Mutating a nanobody against a MoaD/ThiS family protein

The target is a MoaD/ThiS family protein from Chloroflexota, possibly one domain of it: MQVQVKLGEPLWRAIGRRRVTLTWPDGAEVTVVDVLARLAAEDPAFEAAYSGESLSSPAPYRLFVDSIPVETACLPPGPVLVDGQTLFILLPAIGG

The starting nanobody binder and first reference, numbered sequentially along its chain: QVQLQESGGGLVQAGGSLRLSCAASGRTSSLNAMGWFRKAPGKEREFVAAIFWRLNFIYYADSVKGRFAFSRDNAKNTVYLQMNSLKPEDTAVYYCVANANPRFTATSYEYYNYWGQGTQVTVSS

This is the structural model for those sequences.
Amino acid sequence: MQVQVKLGEPLWRAIGRRRVTLTWPDGAEVTVVDVLARLAAEDPAFEAAYSGESLSSPAPYRLFVDSIPVETACLPPGPVLVDGQTLFILLPAIGG
Amino acid sequence: QVQLQESGGGLVQAGGSLRLSCAASGRTSSLNAMGWFRKAPGKEREFVAAIFWRLNFIYYADSVKGRFAFSRDNAKNTVYLQMNSLKPEDTAVYYCVANANPRFTATSYEYYNYWGQGTQVTVSS
């Protein structure tokens, strides 16, 4: 079971790469939170960049599974990802 | 190394409440997740709840959502599980668990590297 993560410009600068491919054993039920937790566990720069801005809620990043926004009310854990899907982690542009 | 010590288990009637505590000691600065599992006789270990420290997410099993509340005391490296509206099916040994194996997912028991001794919770009808 494999998912891709694509990081928006400010976040990818912090960790030095624009995309990450993550693999789990077949049959794993991988949620959005599982992907975020693995990134944070494997990369301290991601953990610092993603969580260090928020005092009470997730950082201002917007999350998408493929083209579908992840609603904040569904976190934790967020939707379950299907093999081959992409989690996008994007910072909204200023003014819109 | 991290050591986990549970407390607060006991006997309670259905509809009652208990509060479990788990204190972490040792190399606690390396912890990135803590949580609770439970094991009833004749059943597999079951995920109950977890917190991801720096992401500040608390995740509950569907069977306990709305009845159990997970919390932490950052100053004491201690987590709590407030268990309300207890049912006989909540009877189990409750284990405090910690740390992350990123090959697995947070509801999998293989995700957690450290396990406490367990505390018995018994809910009588």
């Amino acid at each position: 079971m494999q998912v891709q993560v694509k990081l928006g410009e400010p976040l990818w600068r912090a960790i030095g790469r624009r995309r990450v491919t993550l693999t789990w054993p077949d049959g794993a039920e991988v949620t959005v939170v599982d992907v975020l937790a693995r990134l944070a566990a494997e990369d301290p720069a991601f953990e610092a960049a993603y969580s260090g801005e928020s005092l009470s809620s997730p950082a201002p990043y917007r999350l998408f599974v493929d083209s579908i926004p992840v609603e904040t009310a569904c976190l934790p854990p967020g939707p379950v990802l299907v093999d081959g899907q992409t989690l996008f982690i994007l910072l909204p542009a200023i003014g819109g | 190394q991290v050591q986990l010590q549970e407390s607060g288990g006991g006997l309670v009637q259905a509809g009652g409440s208990l509060r479990l505590s788990c204190a972490a000691s040792g190399r606690t600065s390396s912890l990135n997740a803590m949580g609770w599992f439970r094991k009833a006789p004749g059943k597999e270990r079951e995920f109950v709840a977890a917190i991801f420290w720096r992401l500040n997410f608390i995740y509950y099993a569907d069977s306990v959502k709305g009845r159990f509340a997970f919390s932490r005391d950052n100053a004491k490296n201690t987590v709590y599980l407030q268990m309300n509206s207890l049912k006989p099916e909540d009877t189990a040994v409750y284990y405090c668990v910690a740390n992350a194996n990123p090959r697995f997912t947070a509801t999998s028991y293989e995700y957690y590297n450290y396990w406490g001794q367990g505390t018995q919770v018994t809910v009588s009808s």

All structures and binding outcomes here are computer predictions, not measurements.

Round 1. The binder's Tyr59 rests on target Pro77, while its Pro102 meets target Arg38 and Glu42, with a backbone hydrogen bond to the arginine. What do Tyr59Ala and Pro102Gly do?

Result: Predicted binding is reduced, and the binder cannot be placed reliably. Removing both rings probably sacrifices packing and loop stiffness.

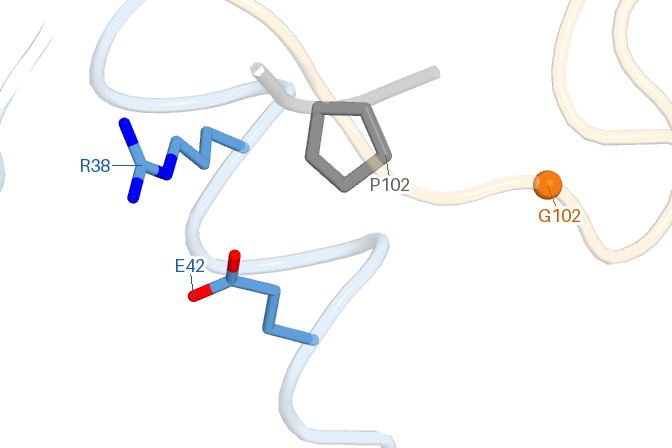
Pro102Gly overlaid on the reference pose, with the old side chain gray, the new orange, and target Arg38 and Glu42 blue. Dashes in these pictures mark polar contacts in a single prediction; the discussion ignores those that don't recur across predictions.

Round 2. Binder Ile58 grazes target Pro76, and binder Ala106 makes a backbone hydrogen bond to target Asp34. How do Ile58Leu and Ala106Leu fare with Tyr59Arg and Pro102Ile, at the sites just tested?

Result: Predicted affinity is lower, with no dependable pose. Losing the same two rings may contribute.

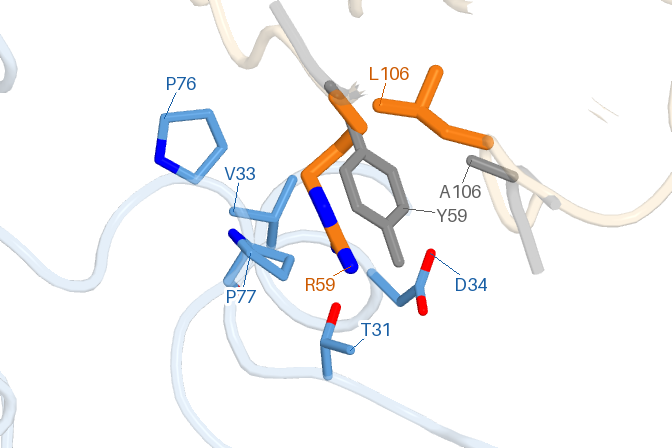
Tyr59Arg and Ala106Leu overlaid near target Asp34, Pro76 and Pro77.

Round 3. In the binder's CDR3 loop, Asn99 and Ala100 lack steady contacts, Arg103 brushes target Trp24 and Pro25, and Ala106 bonds to target Asp34. What follows from Asn99Leu, Ala100Val, Arg103Lys and Ala106Pro?

Result: The variant is inferior by the score, its placement uncertain. Proline has no backbone NH, which could cost the bond to target Asp34.

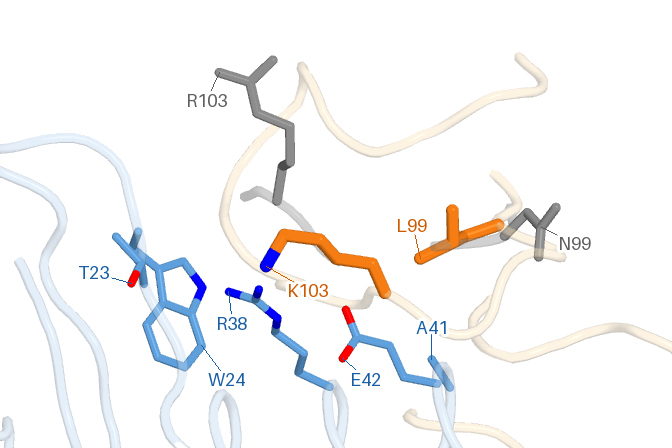
Arg103Lys and Asn99Leu overlaid near target Trp24, Arg38 and Glu42.

Round 4. Binder Arg54 forms a salt bridge with target Glu47, and Phe57 lies against target Val33, Leu36, Pro58 and Pro76. Binder Tyr111 skims target Ala37, while Asn56 has no steady partner. What about Arg54Gln, Asn56Ser, Phe57Tyr and Tyr111Ile?

Result: Predicted binding is reduced, and no clear pose emerges. Removing a paired charge and putting a hydroxyl on a hydrophobic patch are plausible costs.

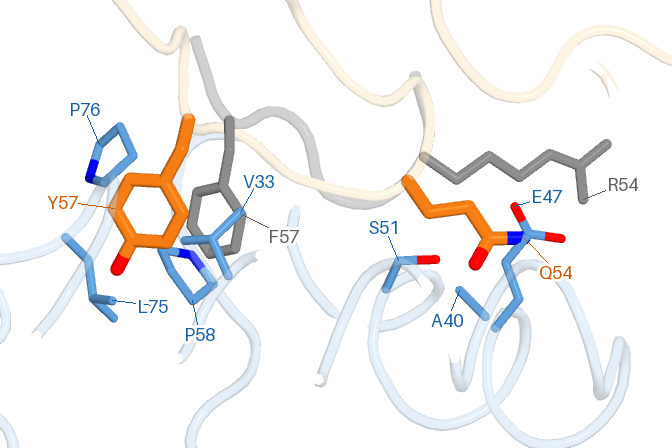
Phe57Tyr and Arg54Gln overlaid near target Val33, Glu47 and Pro76.

Round 5. Binder Thr105 sits against target Val30 and Asp34, and Arg103 just reaches target Trp24 and Pro25. How do Arg103Phe and Thr105Lys compare with the reference?

Result: Predicted affinity is lower, with the pose unresolved. Lysine may be too long for the threonine's site.

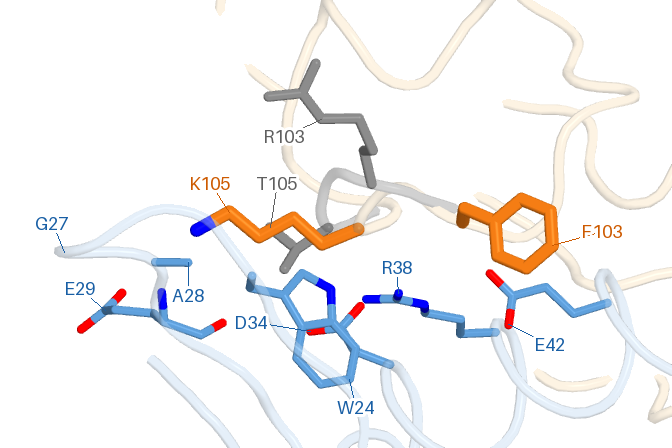
Thr105Lys and Arg103Phe overlaid near target Trp24, Asp34 and Arg38.

Round 6. Binder Phe52 covers target Val33 and Ala37, Arg54 pairs with target Glu47, and binder Thr107 and Tyr109 lack steady contacts. What do Phe52Tyr, Arg54His, Thr107Arg and Tyr109Pro do?

Result: Predicted binding is improved, and all four enter the reference. Binder Tyr52 keeps the packing and adds a hydrogen bond to target Asp34, His54 hydrogen-bonds to target Glu47, and Arg107 forms salt bridges with target Glu29 and Asp34. Satisfying these acids probably outweighs the loss of Thr105's contact with target Val30 and Ala106's bond to target Asp34.

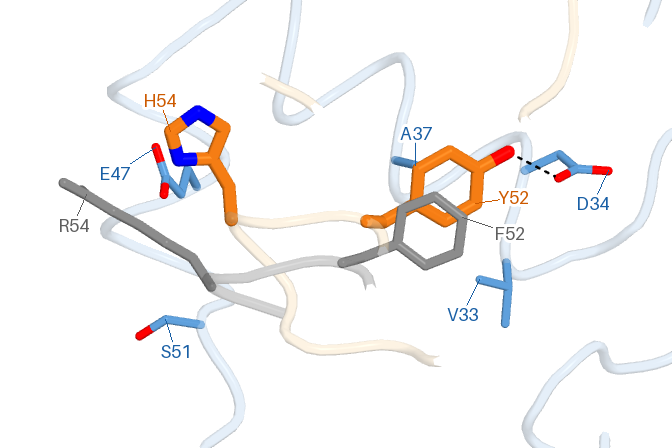
Phe52Tyr and Arg54His with target Val33, Asp34, Ala37 and Glu47.

Round 7. In CDR2, Leu55 nestles among target Leu36, Ala37, Ala40 and Tyr50, binder Tyr52 and Phe57 share target Val33, and Ile58 grazes target Pro76. What comes of Tyr52His, Leu55Ile, Phe57Asn and Ile58Leu?

Result: Predicted affinity is much lower, without a credible pose. Smaller, more polar replacements for two aromatics probably cover the target's hydrophobic helix face poorly.

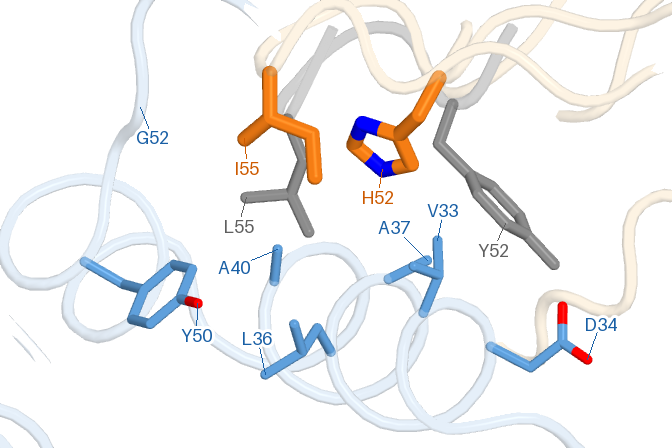
Leu55Ile and Tyr52His overlaid near target Val33, Leu36 and Tyr50.

Round 8. Binder Asn32 lightly meets target Ala41. How does Asn32Arg fare with Tyr52Trp, Leu55Ile and Ile58Asn, at three of those same CDR2 contacts?

Result: This design is far inferior by the score and cannot be placed with confidence. Bulky tryptophan and beta-branched isoleucine may fit the helix badly.

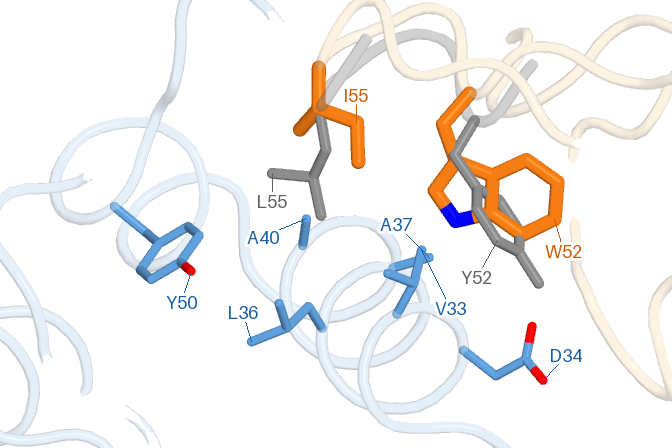
Leu55Ile and Tyr52Trp overlaid near target Asp34, Ala37 and Tyr50.

Round 9. Binder His54 bonds to target Glu47, Phe104 leans on target Pro25, and Asn56 has no steady partner. What do His54Arg, Asn56Gly and Phe104Lys do?

Result: Predicted binding is reduced. Binder Arg54 regains its salt bridge and Lys104 still meets target Pro25, while nearby contacts shift. The contacts offer no clear explanation.

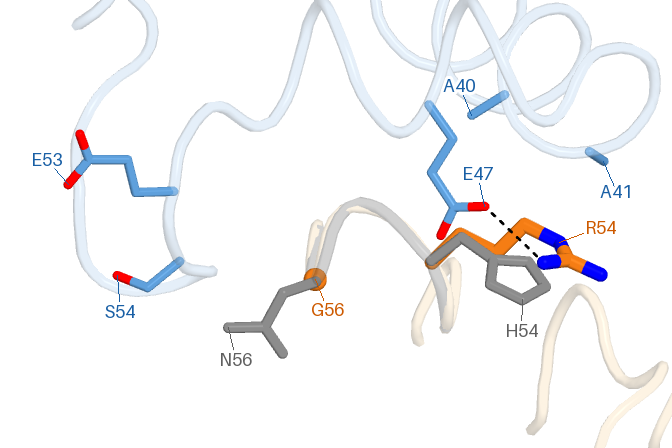
His54Arg and Asn56Gly with target Ala40, Ala41 and Glu47.

Round 10. Binder Arg103 brushes target Trp24, Pro25 and Arg38, while binder Asn113 makes no lasting contact. What about Arg103Lys and Asn113Asp?

Result: Predicted affinity is higher, and both are kept. The contacts do not show why: neither new residue engages firmly, Leu55 leaves target Ala37, and Pro102 loses its bond to target Arg38.

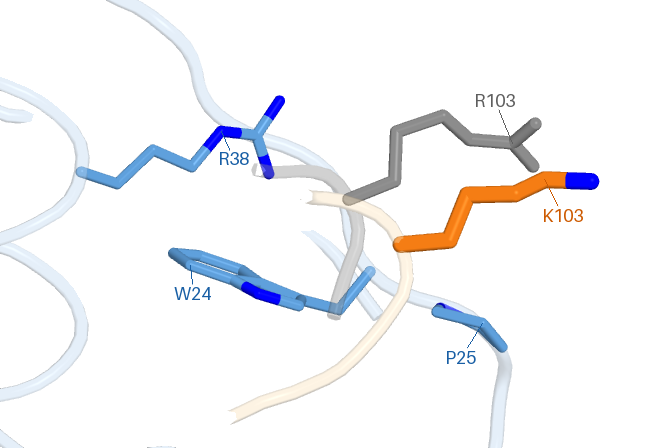
Arg103Lys with target Trp24, Pro25 and Arg38.

Round 11. Binder Leu55 and Phe57 share target Leu36, Phe104 skims target Trp24, and Thr105 touches target Asp34. What follows from Leu55Pro, Phe57Tyr, Phe104Val and Thr105Val?

Result: Predicted binding is greatly reduced, and the pose is doubtful. Proline may distort CDR2 while removing leucine's hydrophobic reach.

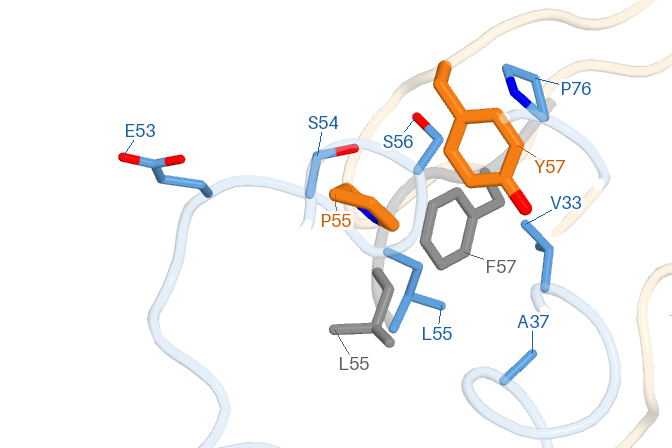
Leu55Pro and Phe57Tyr with target Val33, Ala37 and Pro76.

Round 12. Besides packing, binder Tyr52, His54 and Tyr59 hydrogen-bond to target Asp34, Glu47 and Thr31, respectively. How do Tyr52Asn, His54Val and Tyr59Arg fare?

Result: Predicted affinity is far lower, with no reliable placement. Losing three rings that both pack and bond is the likely cause.

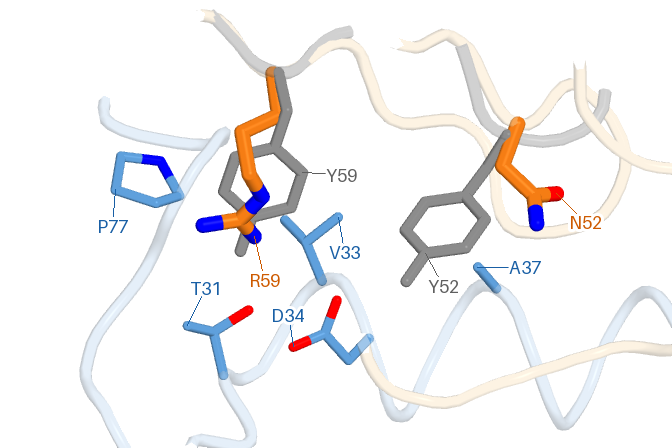
Tyr59Arg and Tyr52Asn overlaid near target Thr31, Asp34 and Pro77.

Round 13. Neither Asn56 nor Ser108 of the binder steadily touches the target. What do Asn56Gly and Ser108Arg do?

Result: The pair is far inferior by the score, leaving the pose unsettled. Contacts do not explain this; glycine might loosen CDR2, although round 9 retains a pose with it.

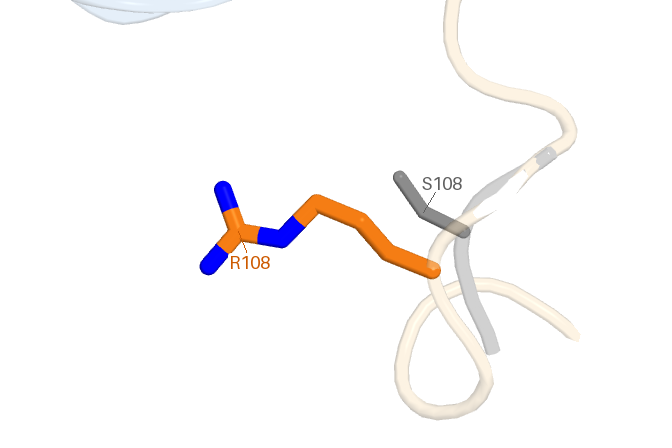
Ser108Arg overlaid on the reference pose, with no target residue close enough to draw.

Round 14. Binder Asn32 grazes target Ala41, and His54 meets target Ala40, Ala41 and Glu47. Binder Trp53 and Asn99 lack steady partners. What comes of Asn32Tyr, Trp53Leu, His54Arg and Asn99Leu?

Result: Predicted binding is sharply reduced. The binder docks differently, with Arg54 reaching target Asp34 and the backbone of target Glu29, which suggests the original fit is disrupted.

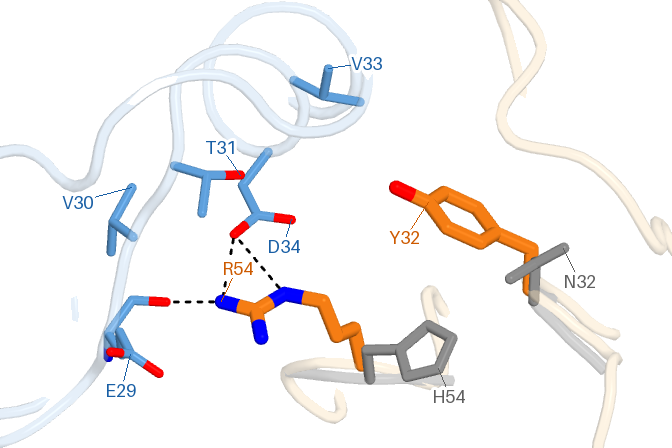
His54Arg and Asn32Tyr near target Glu29, Val33 and Asp34, with the reference laid onto the variant's pose.

Round 15. Binder Phe104 only skims target Trp24, and binder Asn99, Asn101 and Ser108 make no lasting contacts. How do Asn99Leu, Asn101Asp, Phe104Leu and Ser108Arg fare?

Result: Superior by the score, this becomes the reference. Binder Leu104 rests on target Pro25, Arg108 hydrogen-bonds to the backbone of target Gly27, and Lys103 meets target Arg38. Binder Arg107 loses its bridge to target Asp34 and a bond to target Glu29's backbone. A closer fit to the target loop may help, though round 13 shows that Arg108 guarantees nothing.

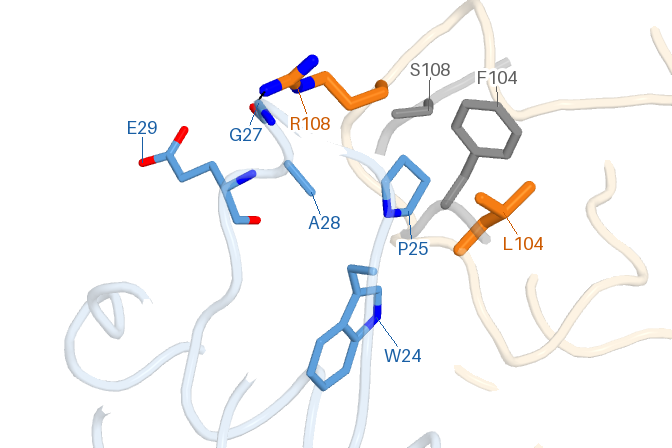
Phe104Leu and Ser108Arg with target Trp24, Pro25 and Gly27.

Round 16. Binder Ser29, Leu31 and Ala100 have no steady target partners. What do Ser29Asp, Leu31Asp and Ala100Val do?

Result: Predicted binding is improved, and all three carry forward. None gains a contact, but binder Leu55 adds a backbone hydrogen bond to target Glu47, suggesting an indirect effect on loop position.

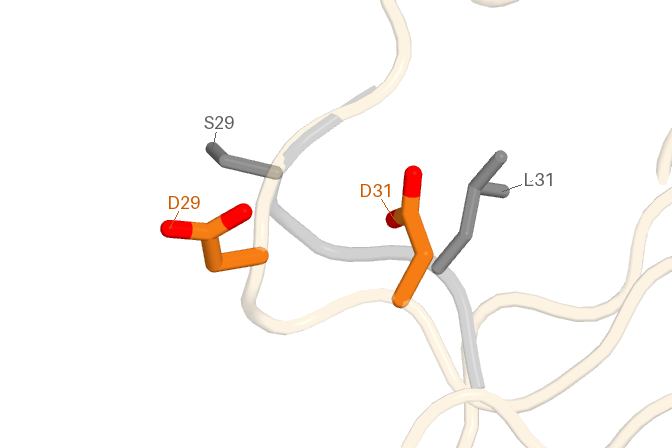
Ser29Asp and Leu31Asp, with no target residue close enough to draw.

Round 17. Binder Tyr52 engages target Val33, Asp34 and Ala37, and binder Leu55 engages target Leu36, Ala40, Glu47 and Tyr50. What about Tyr52Met and Leu55Ser?

Result: Predicted affinity is much lower, with no trustworthy pose. Methionine lacks the bonding hydroxyl, and serine is probably too small and polar for leucine's site.

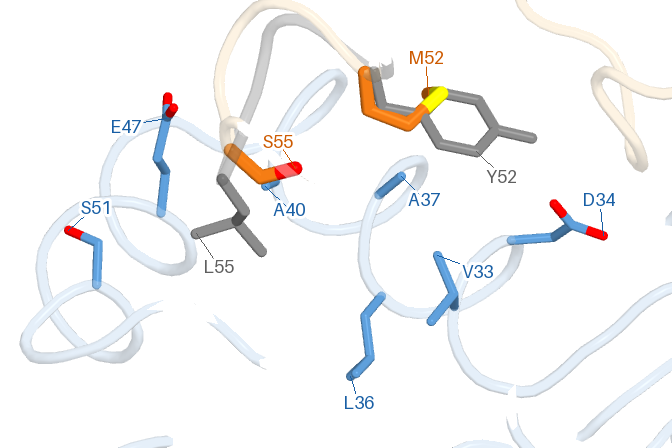
Leu55Ser and Tyr52Met overlaid near target Asp34, Leu36 and Glu47.

Round 18. Binder His54 hydrogen-bonds to target Glu47, and Arg108 to the backbone of target Gly27. What follows from His54Arg and Arg108Asp?

Result: Predicted binding is reduced, so the reference stands. Binder Arg54 forms a salt bridge with target Glu47, but Asp108 has no steady contact and Leu55 loses its backbone bond. Those losses may outweigh the bridge.

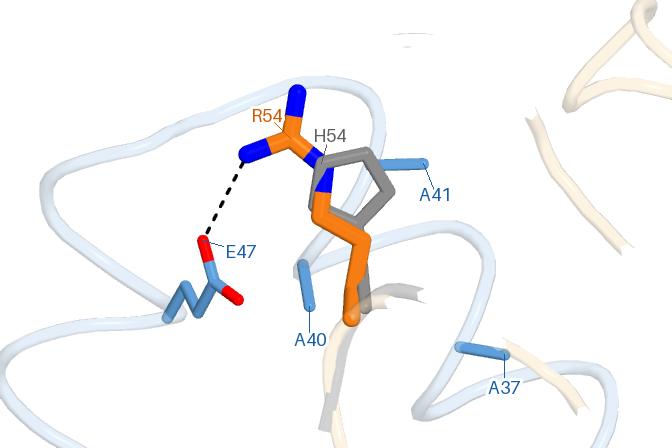
His54Arg with target Ala37, Ala40, Ala41 and Glu47.

The best design combines the mutations of rounds 6, 10, 15 and 16, with a confidently modelled interface and far higher predicted affinity than the start: QVQLQESGGGLVQAGGSLRLSCAASGRTDSDNAMGWFRKAPGKEREFVAAIYWHLNFIYYADSVKGRFAFSRDNAKNTVYLQMNSLKPEDTAVYYCVALVDPKLTARRPEYYDYWGQGTQVTVSS

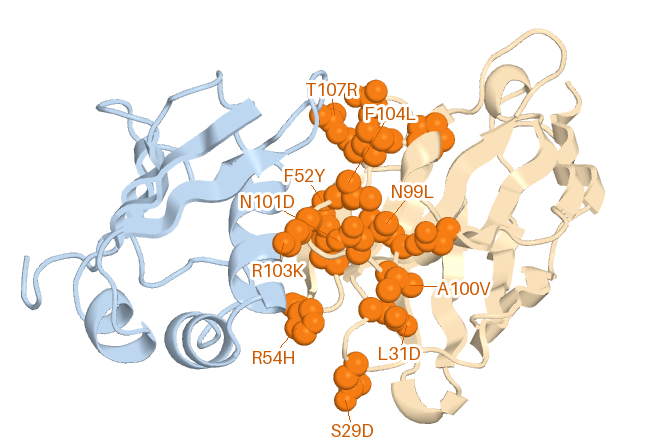
The final complex, target pale blue and binder pale orange, with side chains that differ from the start as orange spheres.

The predictions favor a CDR2 that covers the target's helices with rings and hydrophobic side chains, though no mutation is tested alone. Binder Leu55 and Phe57 supply nonpolar packing around target Leu36. Binder Tyr52, His54 and Tyr59 combine packing with hydrogen bonds to target Asp34, Glu47 and Thr31.

In CDR3, they favor compact Pro102 and Thr105 against target Glu42 and Asp34, hydrophobic Leu104 on target Pro25, and arginines at 107 and 108 reaching target Glu29 and Gly27. Binder Lys103 lies against target Arg38 despite their like charges.

They disfavor combinations that strip the CDR2 rings, replace binder Leu55 or Phe57, or put glycine at 56. Every variant restoring binder Arg54 also falls behind, so a salt bridge alone is no assurance of better predicted binding.